Mutations in a nanobody designed against a DUF4145 protein

The target was a DUF4145 domain-containing protein from the Bacillus cereus group: MLKFKEIQINNKGRKNKVKYSYEELLDNFTKDLLNAEPMYIVIKGHLYVEYYMRELLEAVVEKPQYMPNLNFANKVKWLATLDVIDEKTKNALEAINKLRNNYAHELMLKLTLDDIHKFIQKFSREDQEVIKGKVKERGAEEDRQLHYAFILIFARLSGILDFRVQKKSIE

The starting nanobody, numbered sequentially along its chain, was: QVQLVESGGALVQPGGSLRLSCAASGFTFDNAIMRWYRQAPGKEREWVAGMGLIFGYTSYEDSVKGRFTISRDDARNTVYLQMNSLKPEDTAVYYCNVDKKGQYWGQGTQVTVSS

Here is the predicted structure of the unmutated complex.
């Protein structure tokens, strides 16, 4: 039986009784995003990615009870510093954060296909090919590259976290 | 109903190779994490390898890295574990596992590595 230990600390140090299973989050995220408007995917996808980054930090840090609240950018920096994520994943996460921040400051911002292409170009060439391949495989419109880029990163973070949890339960 | 059936377990000599299969049914072969575990007699079940199905992310326990490869065939709804350079310590019952709104396990397949 697989076990995952959850750290029940939320914002401002208060305990939270409920944690999402990684499986529930991956399934919900994928289903929600495949049919979502671009604004929804950027804002909601950023929240899901940040949640997993927090869980990853709590899984790898020796004494997570002392960890301060970190913003998205600092979570990315610390995950890279701890060698939990590679350079291509770090660059993708930074691009996700920048895209969301642009939306957060613009009332009338609409993502164009050109905006999506510029975003995808921040991903490694390998990841770009995977994203485009999934769009083609699913017969989706080209703008769905945005959706599959978020799903790719979310699925990657979920895999990394699953590995850390399984390895830790062995030890 | 999610069901997993392992097959391909056998007796093999040290240094040999074996491919295990896990045939899956009852879910879309897309948004799941498929895992291989093994359990030697008198020991706890241990994780061996995992694959996130949507983009094929793979990971391996250190002792099998470079020797074992997890792969899949979506047309057959099957995940494979290719085991090369087998050692006596790889002897175990091998289980596949999927997480699809709950944990599901196969019945296991016996792998024995012996002279």
């Amino acid at each position: 039986m697989l076990k995952f230990k959850e750290i029940q600390i939320n914002n401002k140090g208060r305990k939270n009784k409920v944690k999402y299973s990684y499986e529930e989050l991956l399934d919900n995220f994928t289903k929600d995003l495949l049919n979502a408007e671009p604004m929804y995917i950027v804002i909601k996808g950023h929240l899901y990615v940040e949640y997993y980054m927090r869980e990853l930090l709590e899984a790898v840090v020796e004494k997570p009870q002392y960890m301060p609240n970190l913003n998205f950018a600092n979570k990315v920096k610390w995950l890279a510093t701890l060698d939990v994520i590679d350079e291509k994943t770090k660059n993708a996460l930074e691009a996700i954060n920048k895209l969301r921040n642009n939306y957060a400051h613009e009332l009338m911002l609409k993502l164009t296909l050109d905006d999506i292409h510029k975003f995808i170009q921040k991903f490694s060439r390998e990841d770009q090919e995977v994203i485009k391949g999934k769009v083609k495989e699913r017969g989706a419109e080209e703008d769905r590259q945005l959706h599959y880029a978020f799903i790719l990163i979310f699925a990657r973070l979920s895999g990394i976290l699953d590995f850390r949890v399984q390895k830790k339960s062995i030890e | 109903q999610v069901q997993l059936v392992e097959s391909g377990g056998a007796l093999v000599q040290p240094g040999g190779s074996l491919r295990l299969s896990c045939a899956a049914s009852g879910f879309t072969f897309d948004n799941a994490i498929m895992r291989w575990y093994r359990q030697a007699p008198g020991k706890e079940r241990e994780w061996v390898a995992g694959m996130g199905l949507i983009f094929g992310y793979t990971s391996y326990e250190d002792s099998v890295k470079g020797r074992f490869t997890i792969s899949r065939d979506d047309a057959r709804n099957t995940v494979y574990l290719q085991m090369n350079s087998l050692k006596p310590e790889d002897t175990a019952v091998y289980y596949c596992n999927v997480d699809k709104k709950g944990q599901y396990w196969g019945q296991g397949t016996q792998v024995t590595v012996s002279s």

All structures and effects on binding were predicted from computer-modelled interfaces, not measured.

The first mutant carried S59→H in CDR2 of the nanobody, where serine had rested against target F163. The mutation was predicted to be helpful, and this mutant became the parent. Histidine kept F163 and also reached target G159 and I160, while nanobody Y57 left those residues and hydrogen-bonded to target R156. The ring probably covered this helical surface more fully than the short serine could.

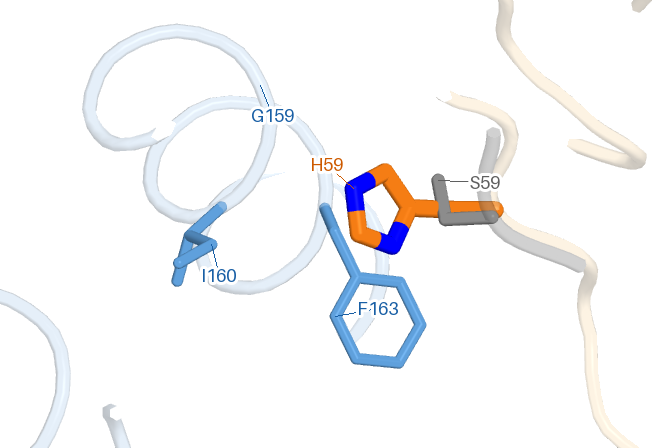
S59→H beside target G159, I160 and F163, with the old side chain in gray, the new one in orange and target residues in blue. Each close-up shows one of several predicted models, with close polar atoms joined by dashes; the description keeps to bonds found in a majority of the models.

The next mutant combined I33→D and R35→K in CDR1 with K101→R in CDR3. I33 had touched target Y22, E23 and D162, R35 had formed salt bridges with E23 and D162 while lying near target K3, and K101 had no consistent partner. The mutant scored far below the parent, and no reliable complex could be modelled. An aspartate among acidic residues and a shorter cation at 35 were both plausible causes, but their effects could not be separated.

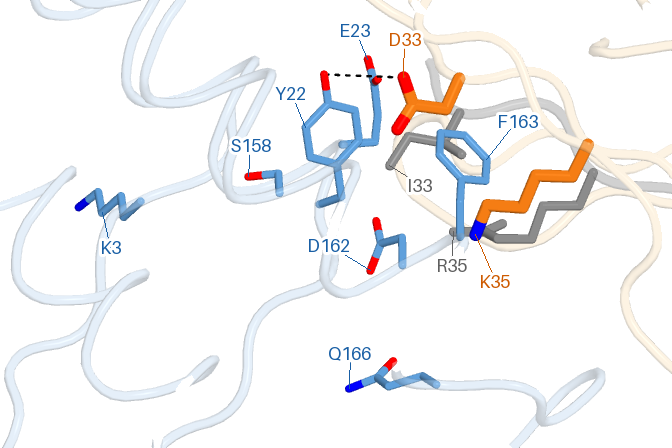
I33→D and R35→K near target Y22, E23 and D162.

R35→H, F55→A and D99→I were then made together. R35 had paired with target E23 and D162, F55 in CDR2 had lain against target V130, K134, I151, L152 and A155, and D99 in CDR3 had made a backbone hydrogen bond with E23 despite their like charges. The result was a much poorer predicted binder, with no dependable placement on the target. Histidine is mostly uncharged and alanine buries little surface, so the mutant may have lost an electrostatic anchor and a hydrophobic one at once.

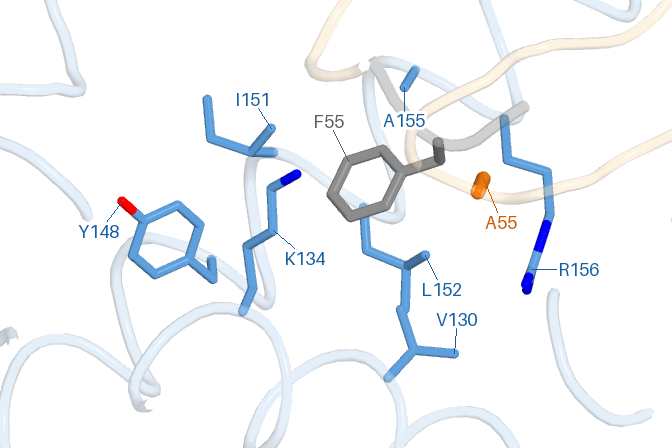
F55→A among target V130, K134, I151, L152 and A155.

G52→V added a side chain at a CDR2 position that had made no lasting contact with the target. This mutant scored far above the parent and replaced it. Valine settled against target A155, and nanobody H59 traded its contact with G159 for a hydrogen bond to target D162. The small alanine probably left room on the helix that a compact nonpolar group could fill, and valine may also have made the loop less flexible.

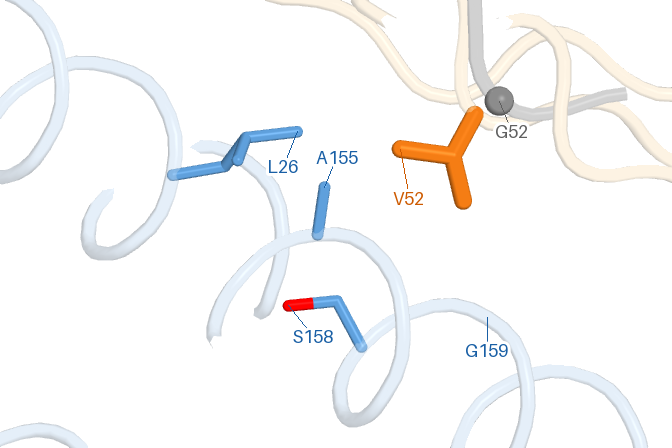
G52→V near target L26, A155, S158 and G159.

Another mutant altered CDR1 with N31→S, I33→V and R35→N. N31 had hydrogen-bonded to target D27 and T30, I33 had touched Y22 and D162, and R35 had paired with D162 and leaned on Q166. The combination was predicted to be very harmful, leaving the binding geometry uncertain. Each replacement was shorter than the original and one removed a charge, so the loop may no longer have reached its partners.

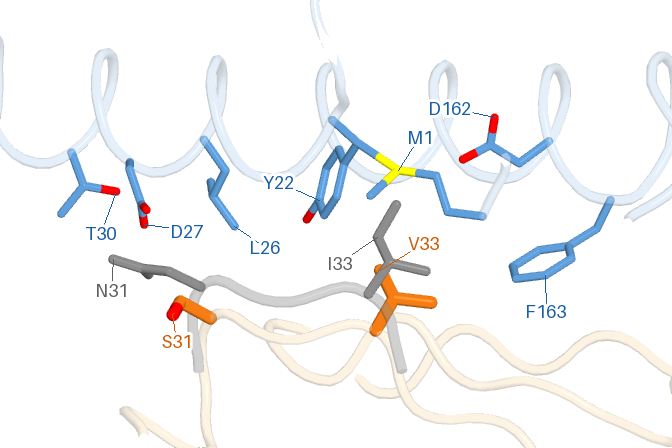
N31→S and I33→V near target Y22, D27, T30 and D162.

R35→L, F55→Y and K101→H came next. R35 had engaged target D162 and Q166, F55 had sat among V130, K134, I151 and L152, and K101 still lacked a regular partner. The mutant fell far below the parent in score and yielded no trustworthy model of the complex. Leucine could not form a salt bridge, and tyrosine would have brought a hydroxyl to a largely nonpolar patch, though neither could be blamed individually.

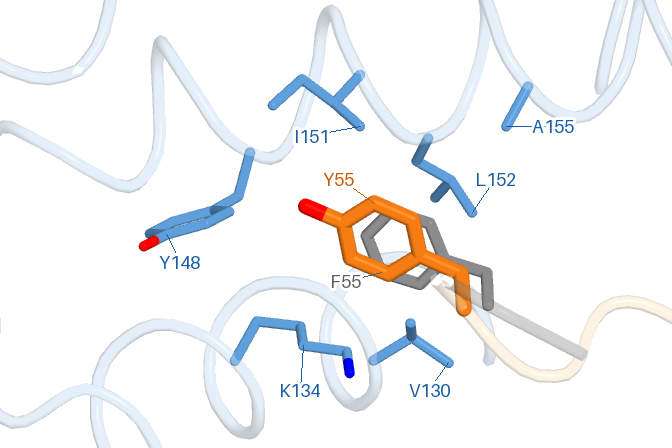
F55→Y among target V130, K134, I151 and L152.

D30→E lengthened a CDR1 side chain that had formed a salt bridge with target R138. It was predicted to be harmless but no improvement, and the parent was kept. Glutamate made the same salt bridge, suggesting that the flexible arginine could accommodate either acid.

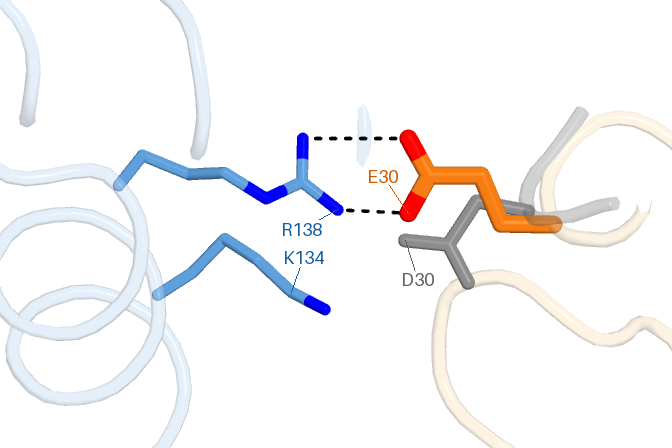
D30→E near target K134 and R138.

In Y57→L, the CDR2 residue replaced had lain against target A155 and R156 and hydrogen-bonded to the latter. The mutant scored about level with the parent and was not carried forward. Leucine touched both residues without the hydrogen bond, while nanobody H59 shifted from target D162 toward G159 and I160. Nonpolar contact seemed to be enough at position 57.

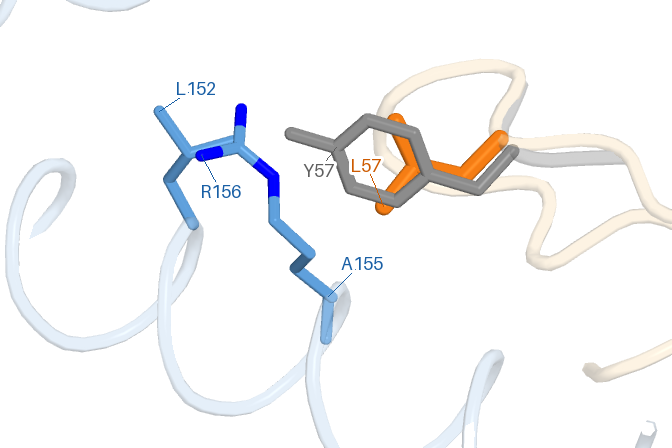
Y57→L beside target L152, A155 and R156.

V52→G, L53→I and H59→S together restored two starting residues and altered a third in CDR2. V52 had touched target A155, L53 had no stable contact, and H59 had engaged D162 and F163. This was a poorer predicted binder than the parent. Neither G52 nor I53 found a partner, S59 kept only F163, and nanobody Y57 moved back to target G159 and I160. Undoing the earlier gains was the likely cause, although a contribution from I53 could not be excluded.

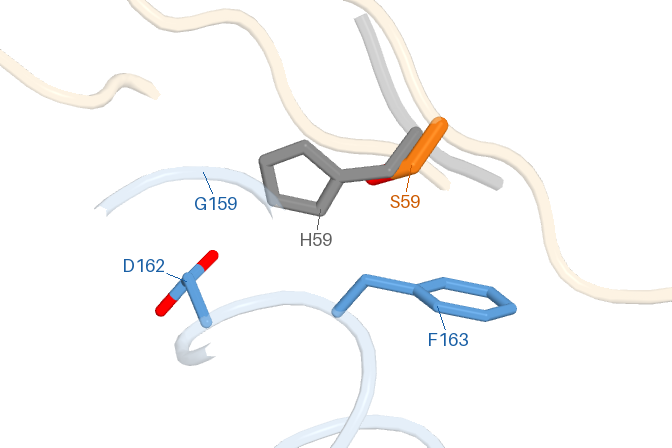
H59→S near target G159, D162 and F163.

The following mutant joined D30→E with F55→M and Y57→F. D30 had paired with target R138, F55 had contacted V130, K134, I151 and L152, and Y57 had engaged A155 and R156. It was a better predicted binder and became the parent, with all three mutations retained. E30 preserved the salt bridge. M55 gave up V130 but added target Y148 and A155, while F57 lost the hydrogen bond to R156 and added L152. Because D30→E alone had made little difference, the gain probably came from a better nonpolar fit in CDR2, but it could not be assigned to either M55 or F57.

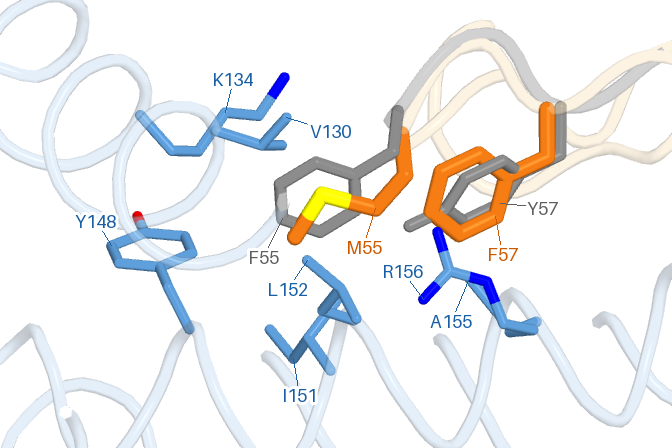
F55→M and Y57→F near target Y148, I151, L152, A155 and R156.

I33→Y put an aromatic ring where isoleucine had sat against target Y22 and D162. The mutation was predicted to be strongly harmful. Tyrosine kept those neighbours and reached target G159, but nanobody H59 lost its hold on D162, hydrogen bond included. The ring was probably too bulky for the site and disturbed the surrounding fit.

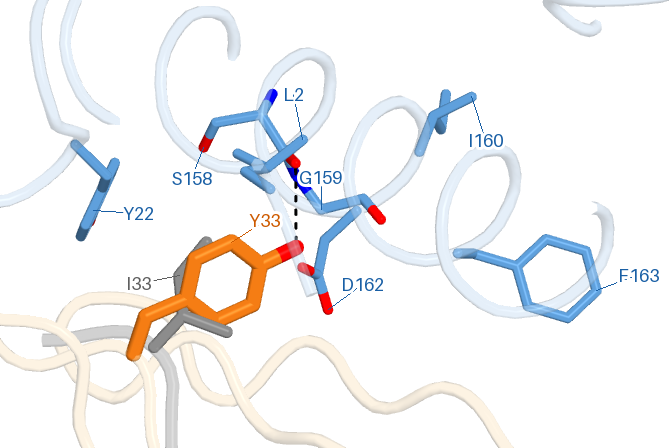
I33→Y among target Y22, G159, D162 and F163.

I33→E instead gave a negative charge to the residue touching target Y22 and D162. The mutant scored below the parent. Glutamate gained a hydrogen bond to target S158 and a backbone hydrogen bond with E23, but it also lay close to the carboxylate of D162, and nanobody R35 lost contact with target Q166. Repulsion and the cost of stripping water from a charged group likely outweighed the new bonds.

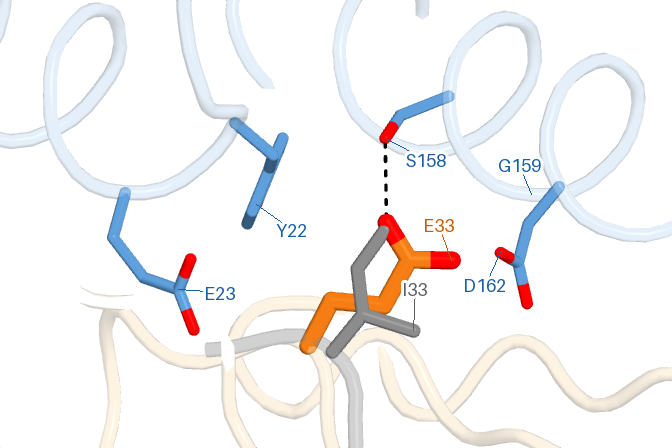
I33→E among target Y22, E23, S158 and D162.

R35→K was then made alone, replacing the arginine that had paired with target D162 and rested on Q166. Although the charge was conserved, the mutant was a far poorer predicted binder. Lysine still bridged to D162 and touched target F163, but the nanobody shifted on the target, and its framework residues Y37 and W47 both lost Q166. Arginine's longer reach and flat guanidinium group appeared to maintain an arrangement that charge alone could not.

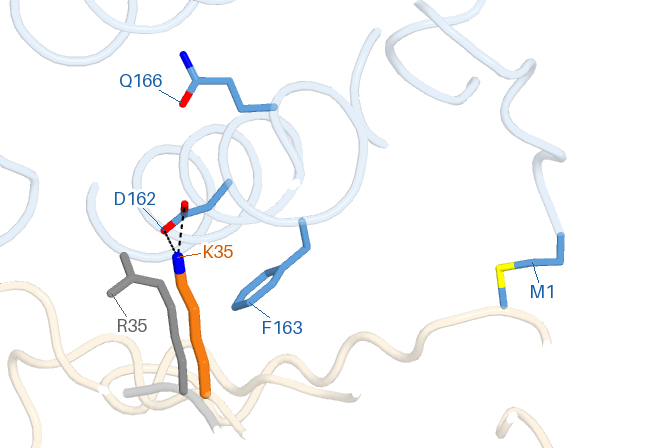
R35→K near target D162, F163 and Q166.

R35→E reversed the charge of the same residue, the partner of target D162 and Q166. This was predicted to be very harmful. Glutamate faced D162 with a like charge, nanobody H59 lost its contact with that aspartate, and nanobody D99 came near target E23. An attraction had probably become a repulsion, and every replacement tried at 35 had in common the loss of the guanidinium group.

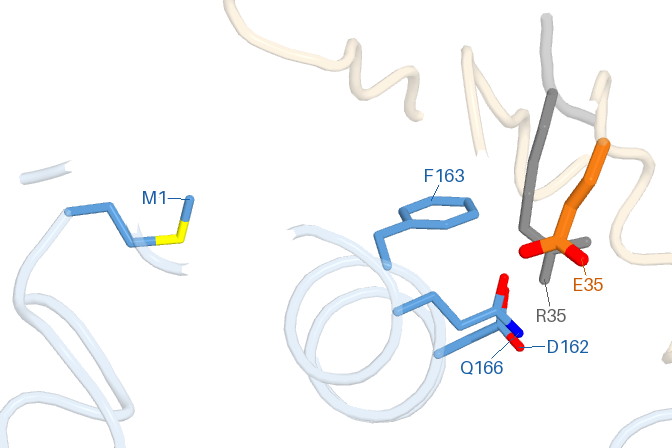
R35→E near target D162, F163 and Q166.

V52→G, on its own, removed a side chain that in this parent touched target Y22 as well as A155. The mutant scored below the parent. Glycine held neither contact, and nanobody H59 lay less closely against target D162. The reversal supported the inference that valine filled useful space.

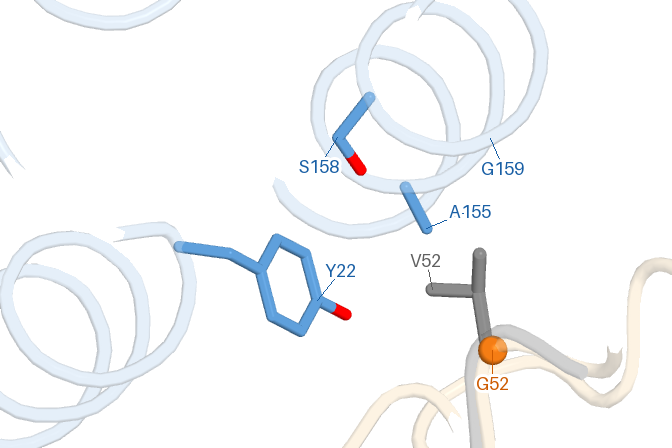
V52→G near target Y22, A155, S158 and G159.

I33→K, V52→L and K101→L were combined in a further mutant. I33 had contacted target Y22 and D162, V52 had contacted Y22 and A155, and K101 had only grazed E24. The mutant scored far below the parent. K33 formed a salt bridge with D162 and a backbone hydrogen bond with E23, L52 extended to target S158 and G159, and L101 merely brushed the surface. However, nanobody R35, Y37 and W47 all lost target Q166. The larger side chains may have pushed the framework away, though no single mutation was shown to be responsible.

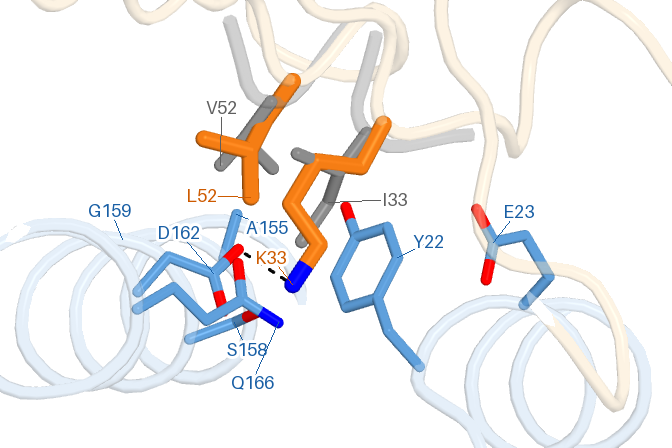
I33→K and V52→L near target Y22, A155, D162 and Q166.

The best design overall carried D30→E, G52→V, F55→M, Y57→F and S59→H. It was a far better predicted binder than the starting nanobody, and its interface was modelled with confidence.

Its sequence was: QVQLVESGGALVQPGGSLRLSCAASGFTFENAIMRWYRQAPGKEREWVAGMVLIMGFTHYEDSVKGRFTISRDDARNTVYLQMNSLKPEDTAVYYCNVDKKGQYWGQGTQVTVSS

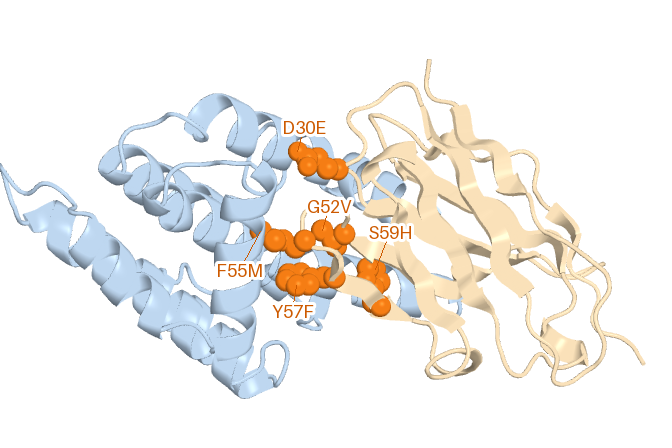
The final complex, with the target in pale blue, the nanobody in pale orange and side chains that differ from the start as orange spheres.

Against this mostly helical site, the predictions favored nonpolar CDR2 side chains around target A155: a compact valine at nanobody position 52, and methionine at 55 together with phenylalanine at 57, covering target Y148, I151, L152 and R156. Around target D162 and F163, they favored histidine at 59, isoleucine at 33 and, most clearly, arginine at 35. Either acid at 30 served to pair with target R138. The nanobody's N31 hydrogen bond to target D27, the contacts of its Y37 and W47 with Q166, and its D62 salt bridge to K167 completed the interface, although none was tested by a single mutation.

The predictions disfavored glycine at 52, bulk or charge at 33, and replacement of R35, even by lysine. Additional hydrogen bonds or salt bridges did not bring better predicted binding when the nanobody's contacts with target Q166 were lost along the way.